# Editing a nanobody against YdaS

The target is YdaS, a Cro-superfamily DNA-binding transcriptional regulator from an unclassified Sphingomonas. The sequence used may be one domain of the protein.

Target sequence: MDPTSSKAAGELARAVELLGGQAAVARLVGVAQPSVWKWLRRGKHLPGEHVLKLEKALQEIGSPINRHDLRPDLYPREDHAVSHDTATMEPAR

Starting nanobody: QVQLVESGGGSVQAGGSLRLSCAASGNVSSLHLMGWFRQGPGKEREGVASIIIKKGSTYYTDSVKGRFTISQDNAKNTIYLQMNSLKPEDTAMYFCAGFRFRDDPSGTLRIIKYWGRGTQVTVSS

The site on the target combines hydrophobic helix residues (Leu18, Leu19, Ala24, Leu28, Ala57, Ile61), charged helix residues (Arg14, Glu17, Arg27, Glu60) and neighbouring loops. The nanobody reaches it mainly through its binding loops, CDR1, CDR2 and CDR3. Numbering is sequential along each chain and follows no antibody scheme.

None of these binders has been made or tested, so all structures and outcomes are predictions. Each candidate carries edits to the binder and is compared with the reference, the best design up to that point.

## Isoleucine in place of Leu33, leucine in place of Tyr59

Q: Should this candidate bind the target worse than the reference?

A: Yes, it is predicted to bind worse. In CDR1, Ile33 keeps the contact with target Ile61 and adds Leu18. In CDR2, Leu59 still touches target Arg14 and Leu18 and reaches Ser63 and Pro64, but lacks the hydroxyl to hydrogen-bond with Glu17. The wider packing brings no net gain, and neither edit can be blamed alone.

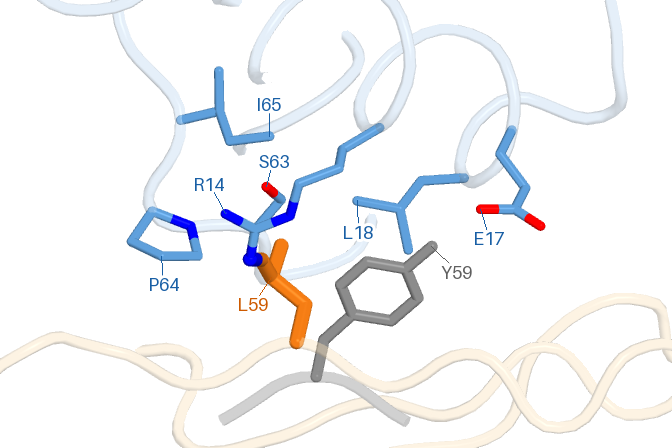
Leucine in place of Tyr59 near target Arg14, Glu17 and Leu18, with the old side chain gray, the new one orange and target residues blue. Only one of the repeated predictions is pictured each time, with dashes for its possible hydrogen bonds; the discussion ignores those that don't recur across predictions.

## Phenylalanine in place of Gly107, lysine in place of Leu109, valine in place of Ile111

Q: What is the expected outcome of these CDR3 edits?

A: Probably diminished binding. Phe107 rests against target Arg27, but Lys109 gives up leucine's contacts with target Ala24, Arg27 and Leu28. The shorter Val111 loses target Ala57 and Glu60 and only grazes Ile61. The binder shifts, bringing its Arg110 near target Arg27, so thinner packing and charge repulsion may combine.

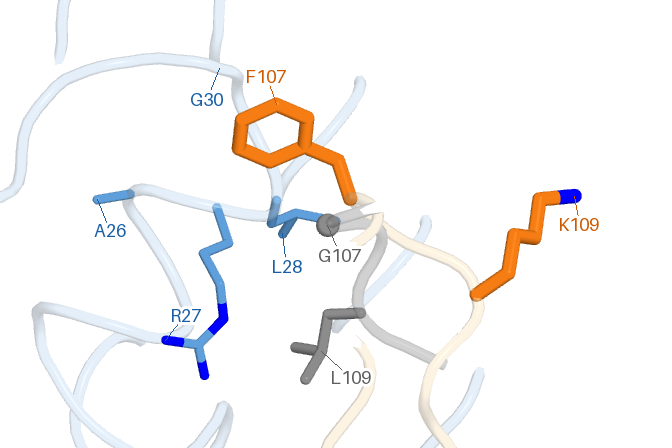
Phenylalanine in place of Gly107 and lysine in place of Leu109 near target Arg27 and Leu28, with the old binder overlaid on the new pose.

## Glycine in place of Ser50, asparagine in place of Tyr59, aspartate in place of Leu109

Q: Is this candidate affinity-enhancing, affinity-reducing or affinity-neutral?

A: Affinity-neutral, by prediction, and the reference stays. Gly50 loses a faint contact with target Leu18. Asn59 only brushes that leucine, dropping tyrosine's contacts with Arg14 and Glu17, and Asp109 leaves the target patch around Leu28. The contacts do not explain why these losses are tolerated.

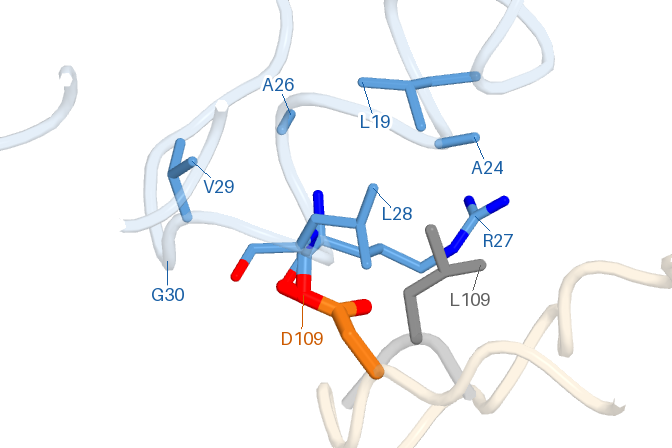
Aspartate in place of Leu109, with target Ala24, Arg27 and Leu28.

## Histidine in place of Lys55, methionine in place of Tyr59, asparagine in place of Phe99

Q: What is the verdict on these edits?

A: Unfavourable, with much weaker predicted binding. In the reference, CDR2's Lys55 forms a salt bridge with target Glu17, Tyr59 hydrogen-bonds to it, and CDR3's Phe99 covers target Glu60 and Ile61. Disturbing both regions may be too much, but the candidate has no reliable pose to inspect.

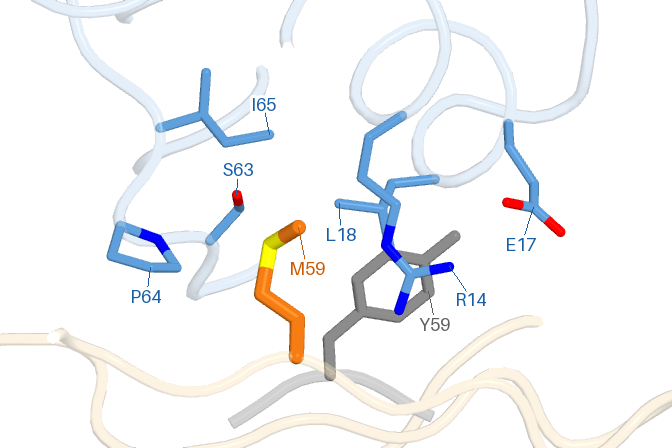
Methionine in place of Tyr59, with target Arg14, Glu17 and Leu18.

## Tyrosine in place of Phe101, arginine in place of Thr108

Q: Do these CDR3 edits strengthen the binder's hold on the target?

A: Yes, predicted binding strengthens, and this candidate becomes the reference. Tyr101 keeps the ring's contacts with target Leu19, Gly20 and Ile61, and now both touches Leu18 and hydrogen-bonds to its backbone. Binder Leu33 also reaches Leu18. Arg108, like threonine, only skims target Arg27. The added hydroxyl is a plausible source of the gain, though it is not tested alone.

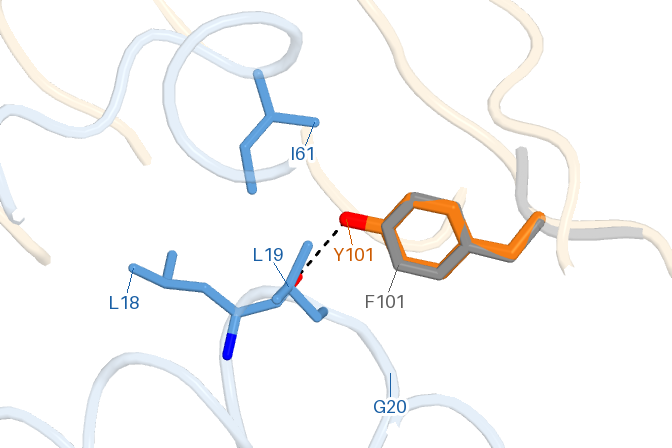
Tyrosine in place of Phe101, with target Leu18, Leu19, Gly20 and Ile61.

## Asparagine in place of Lys55, tyrosine in place of Gly107, tryptophan in place of Leu109

Q: Does this candidate have reduced affinity for the target?

A: No, predicted affinity stays as it is, and so does the reference. Asn55 exchanges the salt bridge to target Glu17 for a hydrogen bond. Trp109 covers the same target residues as leucine, while Tyr107 finds no lasting partner. Binder Lys113 gains target Glu60 as Tyr101 loses Ile61, so the changes may cancel.

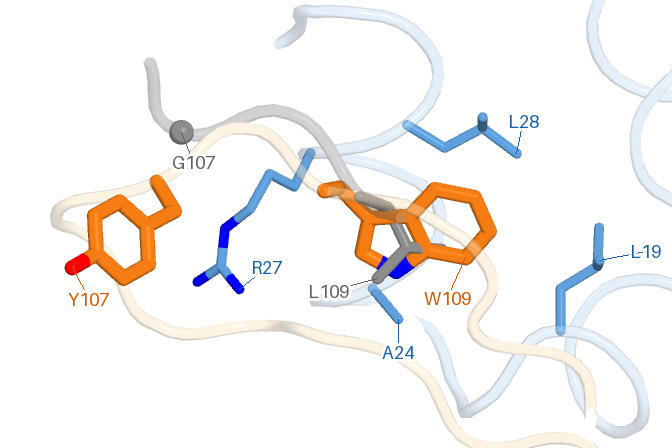
Tryptophan in place of Leu109 and tyrosine in place of Gly107, with target Ala24, Arg27 and Leu28.

## Asparagine in place of His32, proline in place of Asp103, threonine in place of Asp104

Q: Should this candidate bind worse than the reference?

A: No, it is predicted to bind better and becomes the reference. In CDR1, Asn32 drops histidine's contacts with target Gly20 and the Glu17 backbone. In CDR3, Pro103 touches target Arg27 without aspartate's salt bridge, and position 104 remains out of contact. Binder Arg108, however, now hydrogen-bonds to the backbone of target Arg27 and Leu28. Proline may favour a loop shape that allows this.

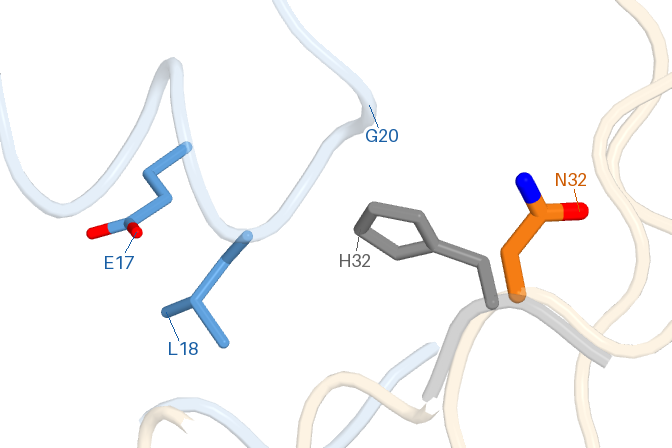
Asparagine in place of His32, with target Glu17, Leu18 and Gly20.

## Asparagine in place of Ser57, arginine in place of Tyr59, glutamine in place of Gly107

Q: What binding outcome is expected here?

A: Probably much diminished binding, with no dependable pose. The reference's Ser57 and Tyr59 both hydrogen-bond to target Glu17, and its Gly107 forms a backbone hydrogen bond with target Arg27. The replacements may disrupt that geometry, and Arg59 could put a positive charge beside target Arg14.

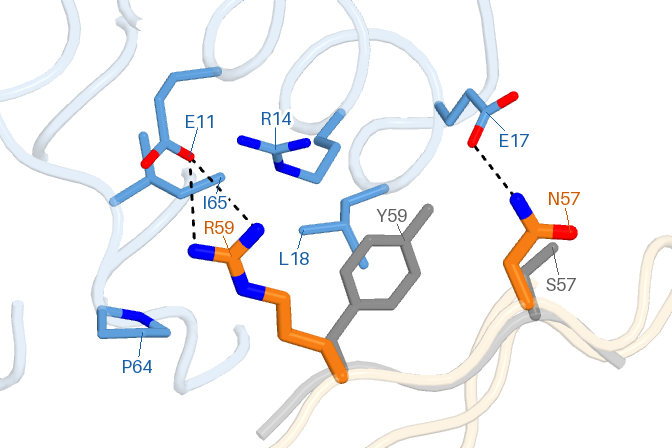
Arginine in place of Tyr59 and asparagine in place of Ser57, with target Arg14, Glu17 and Leu18.

## Phenylalanine in place of Tyr101, aspartate in place of Pro103, proline in place of Arg108

Q: Do these edits count as affinity-enhancing, affinity-reducing or affinity-neutral?

A: Strongly affinity-reducing, by prediction. Phe101 loses both the packing and the hydrogen bond with target Leu18. Pro108 cannot donate arginine's hydrogen bonds to the backbone of target Arg27 and Leu28. Asp103 restores the salt bridge with Arg27, which apparently does not compensate.

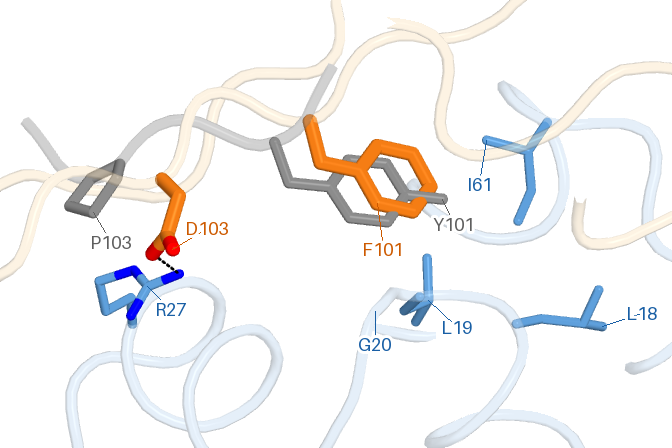
Phenylalanine in place of Tyr101 and aspartate in place of Pro103, with target Leu18, Ile61 and Arg27.

## Arginine in place of Leu33, valine in place of Ile52, isoleucine in place of Leu109

Q: What is the verdict on this candidate?

A: Very unfavourable for predicted binding, and its placement is uncertain. In the reference, Leu33 meets target Ile61, CDR2's Ile52 lies against target Glu17 and Leu18, and Leu109 covers the Leu28 patch. A charge beside Ile61 seems the harshest change, though the subtler two may also contribute.

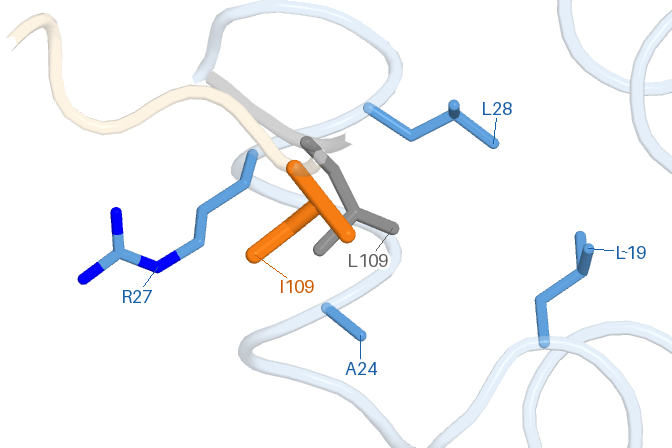
Isoleucine in place of Leu109 near target Ala24, Arg27 and Leu28, with the candidate overlaid on the reference's pose.

## Isoleucine in place of Tyr59, valine in place of Tyr101, glutamine in place of Gly107

Q: Do these edits strengthen the binder's hold?

A: No, predicted binding gets far weaker, and no trustworthy pose emerges. The two tyrosines supply broad rings and hydrogen bonds to target Glu17 and the Leu18 backbone. Short, branched side chains offer neither, a likely cost. Glutamine may also constrain the loop beside target Arg27.

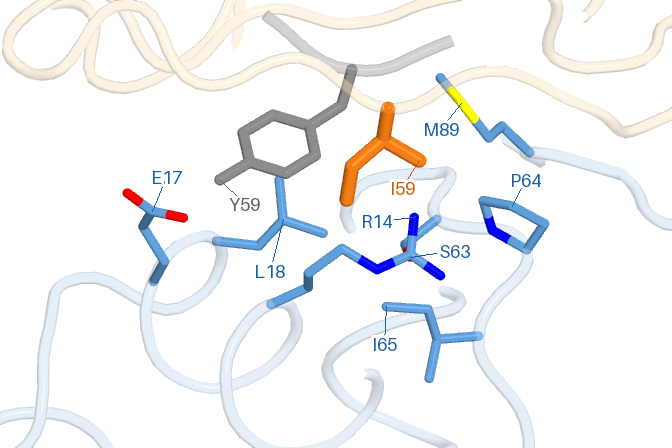
Isoleucine in place of Tyr59, with target Arg14, Glu17 and Leu18.

## Phenylalanine in place of Tyr101, aspartate in place of Pro103, glycine in place of Arg108

Q: Do these edits reduce affinity for the target?

A: Yes, they reduce predicted affinity. Phe101 keeps its packing but loses the hydrogen bond to target Leu18. Asp103 regains the salt bridge with target Arg27, which Gly108 hardly reaches. The drop is milder than in the otherwise identical Pro108 candidate, so glycine appears to suit this loop better than proline.

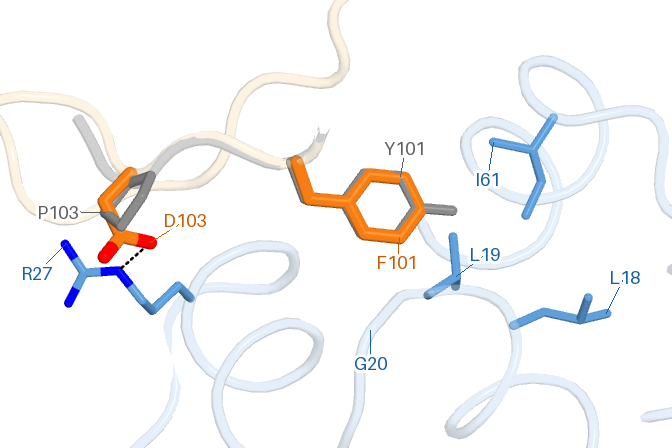
Phenylalanine in place of Tyr101 and aspartate in place of Pro103, with target Leu18, Gly20 and Arg27.

## Valine in place of Ile53, phenylalanine in place of Tyr101, proline in place of Arg108

Q: Should this candidate bind worse than the reference?

A: Yes, worse binding is predicted. Binder position 53, in CDR2, has no stable contact before or after. Phe101 preserves the ring's packing, but the hydrogen bonds from binder positions 101 and 108 to the target backbone disappear. That may explain the decline, which here occurs with Pro103 retained.

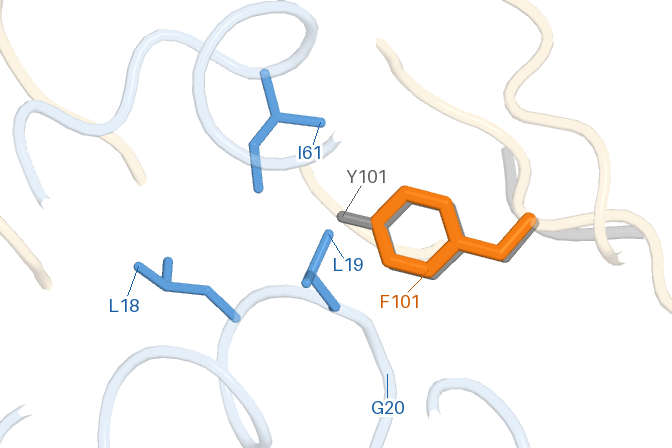
Phenylalanine in place of Tyr101, with target Leu18, Leu19, Gly20 and Ile61.

## Tyrosine in place of Ile52, aspartate in place of Ser57, methionine in place of Leu109

Q: What is the expected outcome of these edits?

A: Probably much diminished binding, without a credible pose. Asp57 puts a negative charge where serine hydrogen-bonds to target Glu17, and tyrosine may fit poorly where Ile52 meets that same glutamate. Methionine keeps position 109 hydrophobic, making it a less obvious suspect.

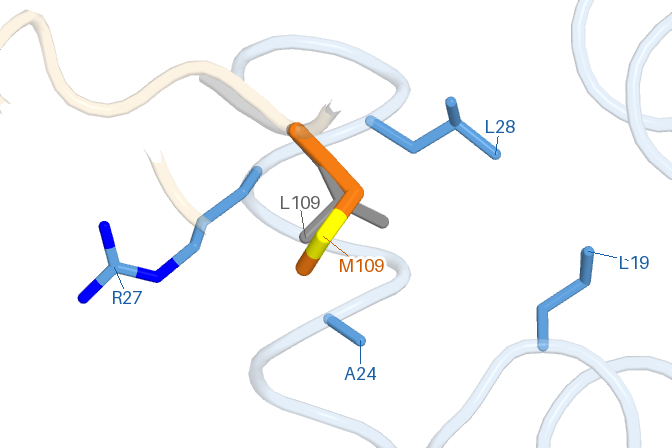
Methionine in place of Leu109, with target Ala24, Arg27 and Leu28.

## Glutamate in place of Arg100, glycine in place of Arg108, serine in place of Lys113

Q: Are these CDR3 edits affinity-enhancing, affinity-reducing or affinity-neutral?

A: Affinity-enhancing, by prediction, making this the new reference. Gly108 gives up arginine's contacts with target Leu28 and Gly30, but forms a backbone hydrogen bond with Arg27 and removes a positive charge near target Lys53. Position 100 stays out of contact, and Ser113 loses only a glancing touch on target Glu60. Less repulsion may be the reason, though no edit is isolated.

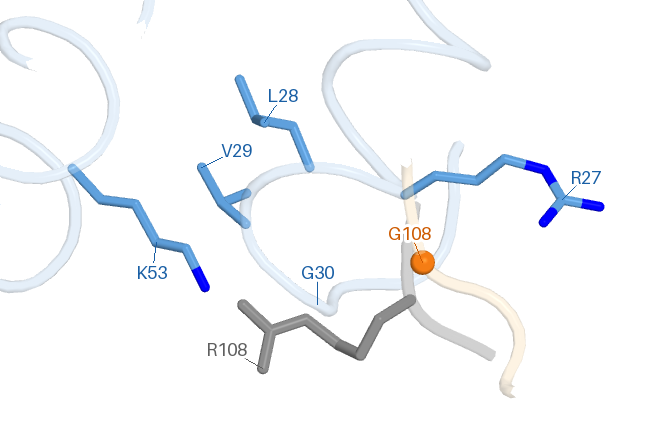
Glycine in place of Arg108, with target Arg27, Leu28, Gly30 and Lys53.

## Phenylalanine in place of Tyr101, proline in place of Gly108

Q: What is the verdict on this pair?

A: Unfavourable, with far weaker predicted binding. Phe101 keeps target Leu19, Gly20 and Ile61 but lets go of Leu18, hydrogen bond included. The rigid Pro108 only brushes target Arg27 and Leu28, losing glycine's backbone hydrogen bond. CDR3 thus seems to loosen at two points at once.

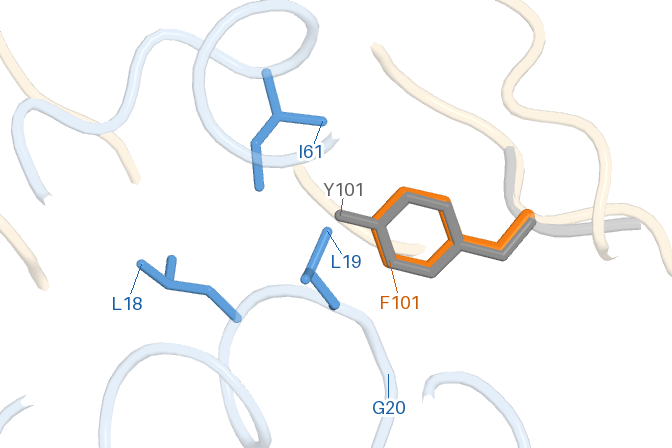
Phenylalanine in place of Tyr101, with target Leu18, Leu19, Gly20 and Ile61.

## Asparagine in place of Ile52, lysine in place of Gly107, tyrosine in place of Gly108

Q: Does this candidate hold the target more strongly?

A: No, predicted binding gets much weaker, and the pose is unresolved. Both glycines form backbone hydrogen bonds with target Arg27 in the reference. Replacing them together may alter the loop, while lysine could repel that arginine. Asn52 also removes the hydrophobic side chain lying against target Glu17.

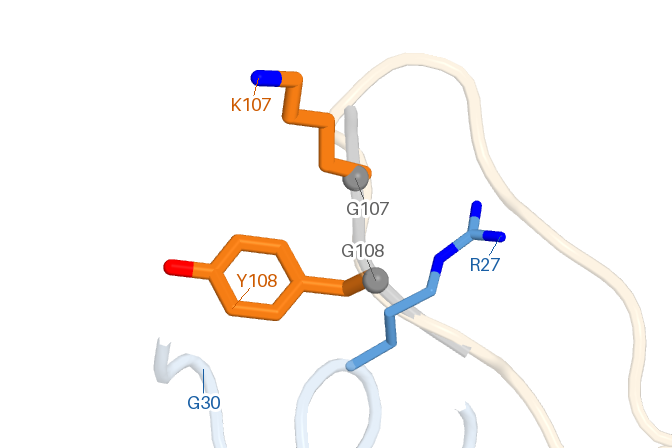
Tyrosine in place of Gly108 and lysine in place of Gly107, with target Arg27 and Gly30.

## Threonine in place of Leu33, leucine in place of Ile52, tryptophan in place of Tyr101

Q: Do these edits reduce the binder's affinity?

A: Yes, predicted affinity falls sharply. Thr33 loses target Ile61, while Leu52 keeps target Glu17 and adds Leu18. Trp101 still touches target Leu19 and Ile61, but leaves Leu18 and Gly20 and moves its hydrogen bond to the Leu19 backbone. The larger ring and smaller Thr33 may together fit this hydrophobic surface less well.

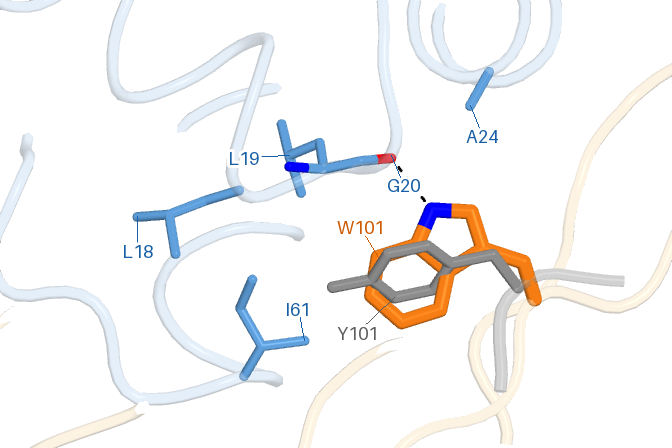
Tryptophan in place of Tyr101, with target Leu18, Leu19, Gly20 and Ile61.

## Aspartate in place of Ser50, leucine in place of Phe99, serine in place of Tyr101

Q: Should this candidate bind worse than the reference?

A: Yes, it is predicted to bind far worse, and no convincing pose is found. Two rings that cover target Ile61 are gone, and serine is probably too short to reproduce tyrosine's hydrogen bond. Asp50 may also bring a charge close to hydrophobic target Leu18.

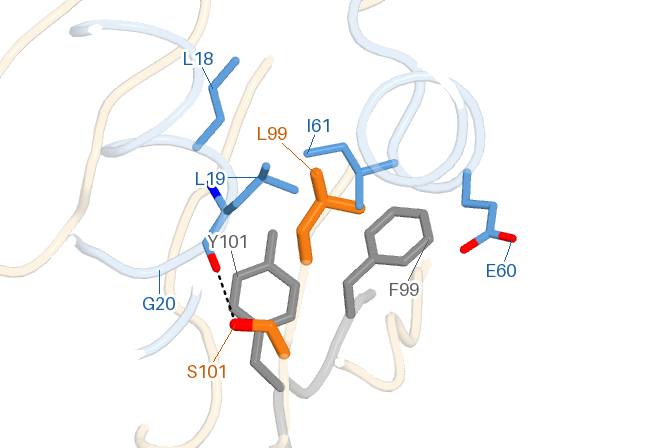
Serine in place of Tyr101 and leucine in place of Phe99, with target Leu18, Glu60 and Ile61.

## The resulting design

The best design carries Asn32, Glu100, Tyr101, Pro103, Thr104, Gly108 and Ser113. It is predicted to bind far better than the starting nanobody, with a confidently modelled interface.

Final sequence: QVQLVESGGGSVQAGGSLRLSCAASGNVSSLNLMGWFRQGPGKEREGVASIIIKKGSTYYTDSVKGRFTISQDNAKNTIYLQMNSLKPEDTAMYFCAGFEYRPTPSGGLRIISYWGRGTQVTVSS

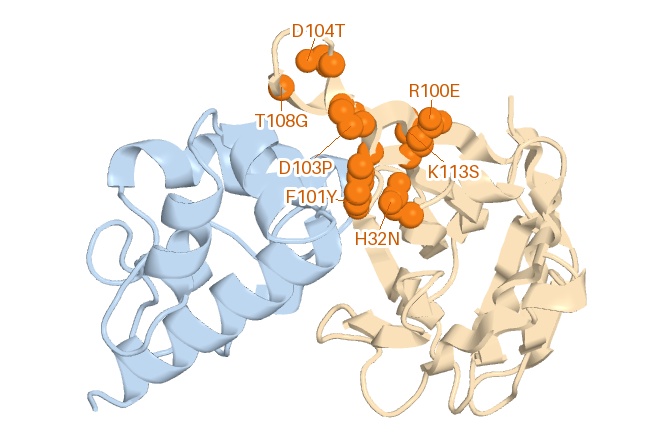
The whole final complex, with the target pale blue, the binder pale orange and side chains that differ from the start as orange spheres.

## What this target wants from a binder

The predictions favour hydrophobic cover over target Ile61, supplied by binder Leu33, Phe99, Tyr101, Ile111 and the framework's Phe37. Tyrosine suits position 101 because it both packs and hydrogen-bonds to the backbone of target Leu18. Every candidate replacing it fares worse, though always with other edits present.

Around target Glu17, they favour binder Ile52 for packing and hydrogen-bond donors at 55, 57 and 59, here lysine, serine and tyrosine. Asparagine at 55 or 59 appears in candidates with unchanged predicted binding, so some latitude exists.

Beside target Arg27, they favour binder Pro103 and backbone hydrogen bonds from Gly107 and Gly108, with no need for a salt bridge. Leu109 fits the target's Ala24 and Leu28 patch, but seems replaceable.

Since edits always come in groups, the cautions are inferences. The predictions argue against acidic side chains facing target Glu17, added positive charge near target Arg14, Arg27 or Lys53, charged or smaller residues over target Ile61, and proline at binder position 108.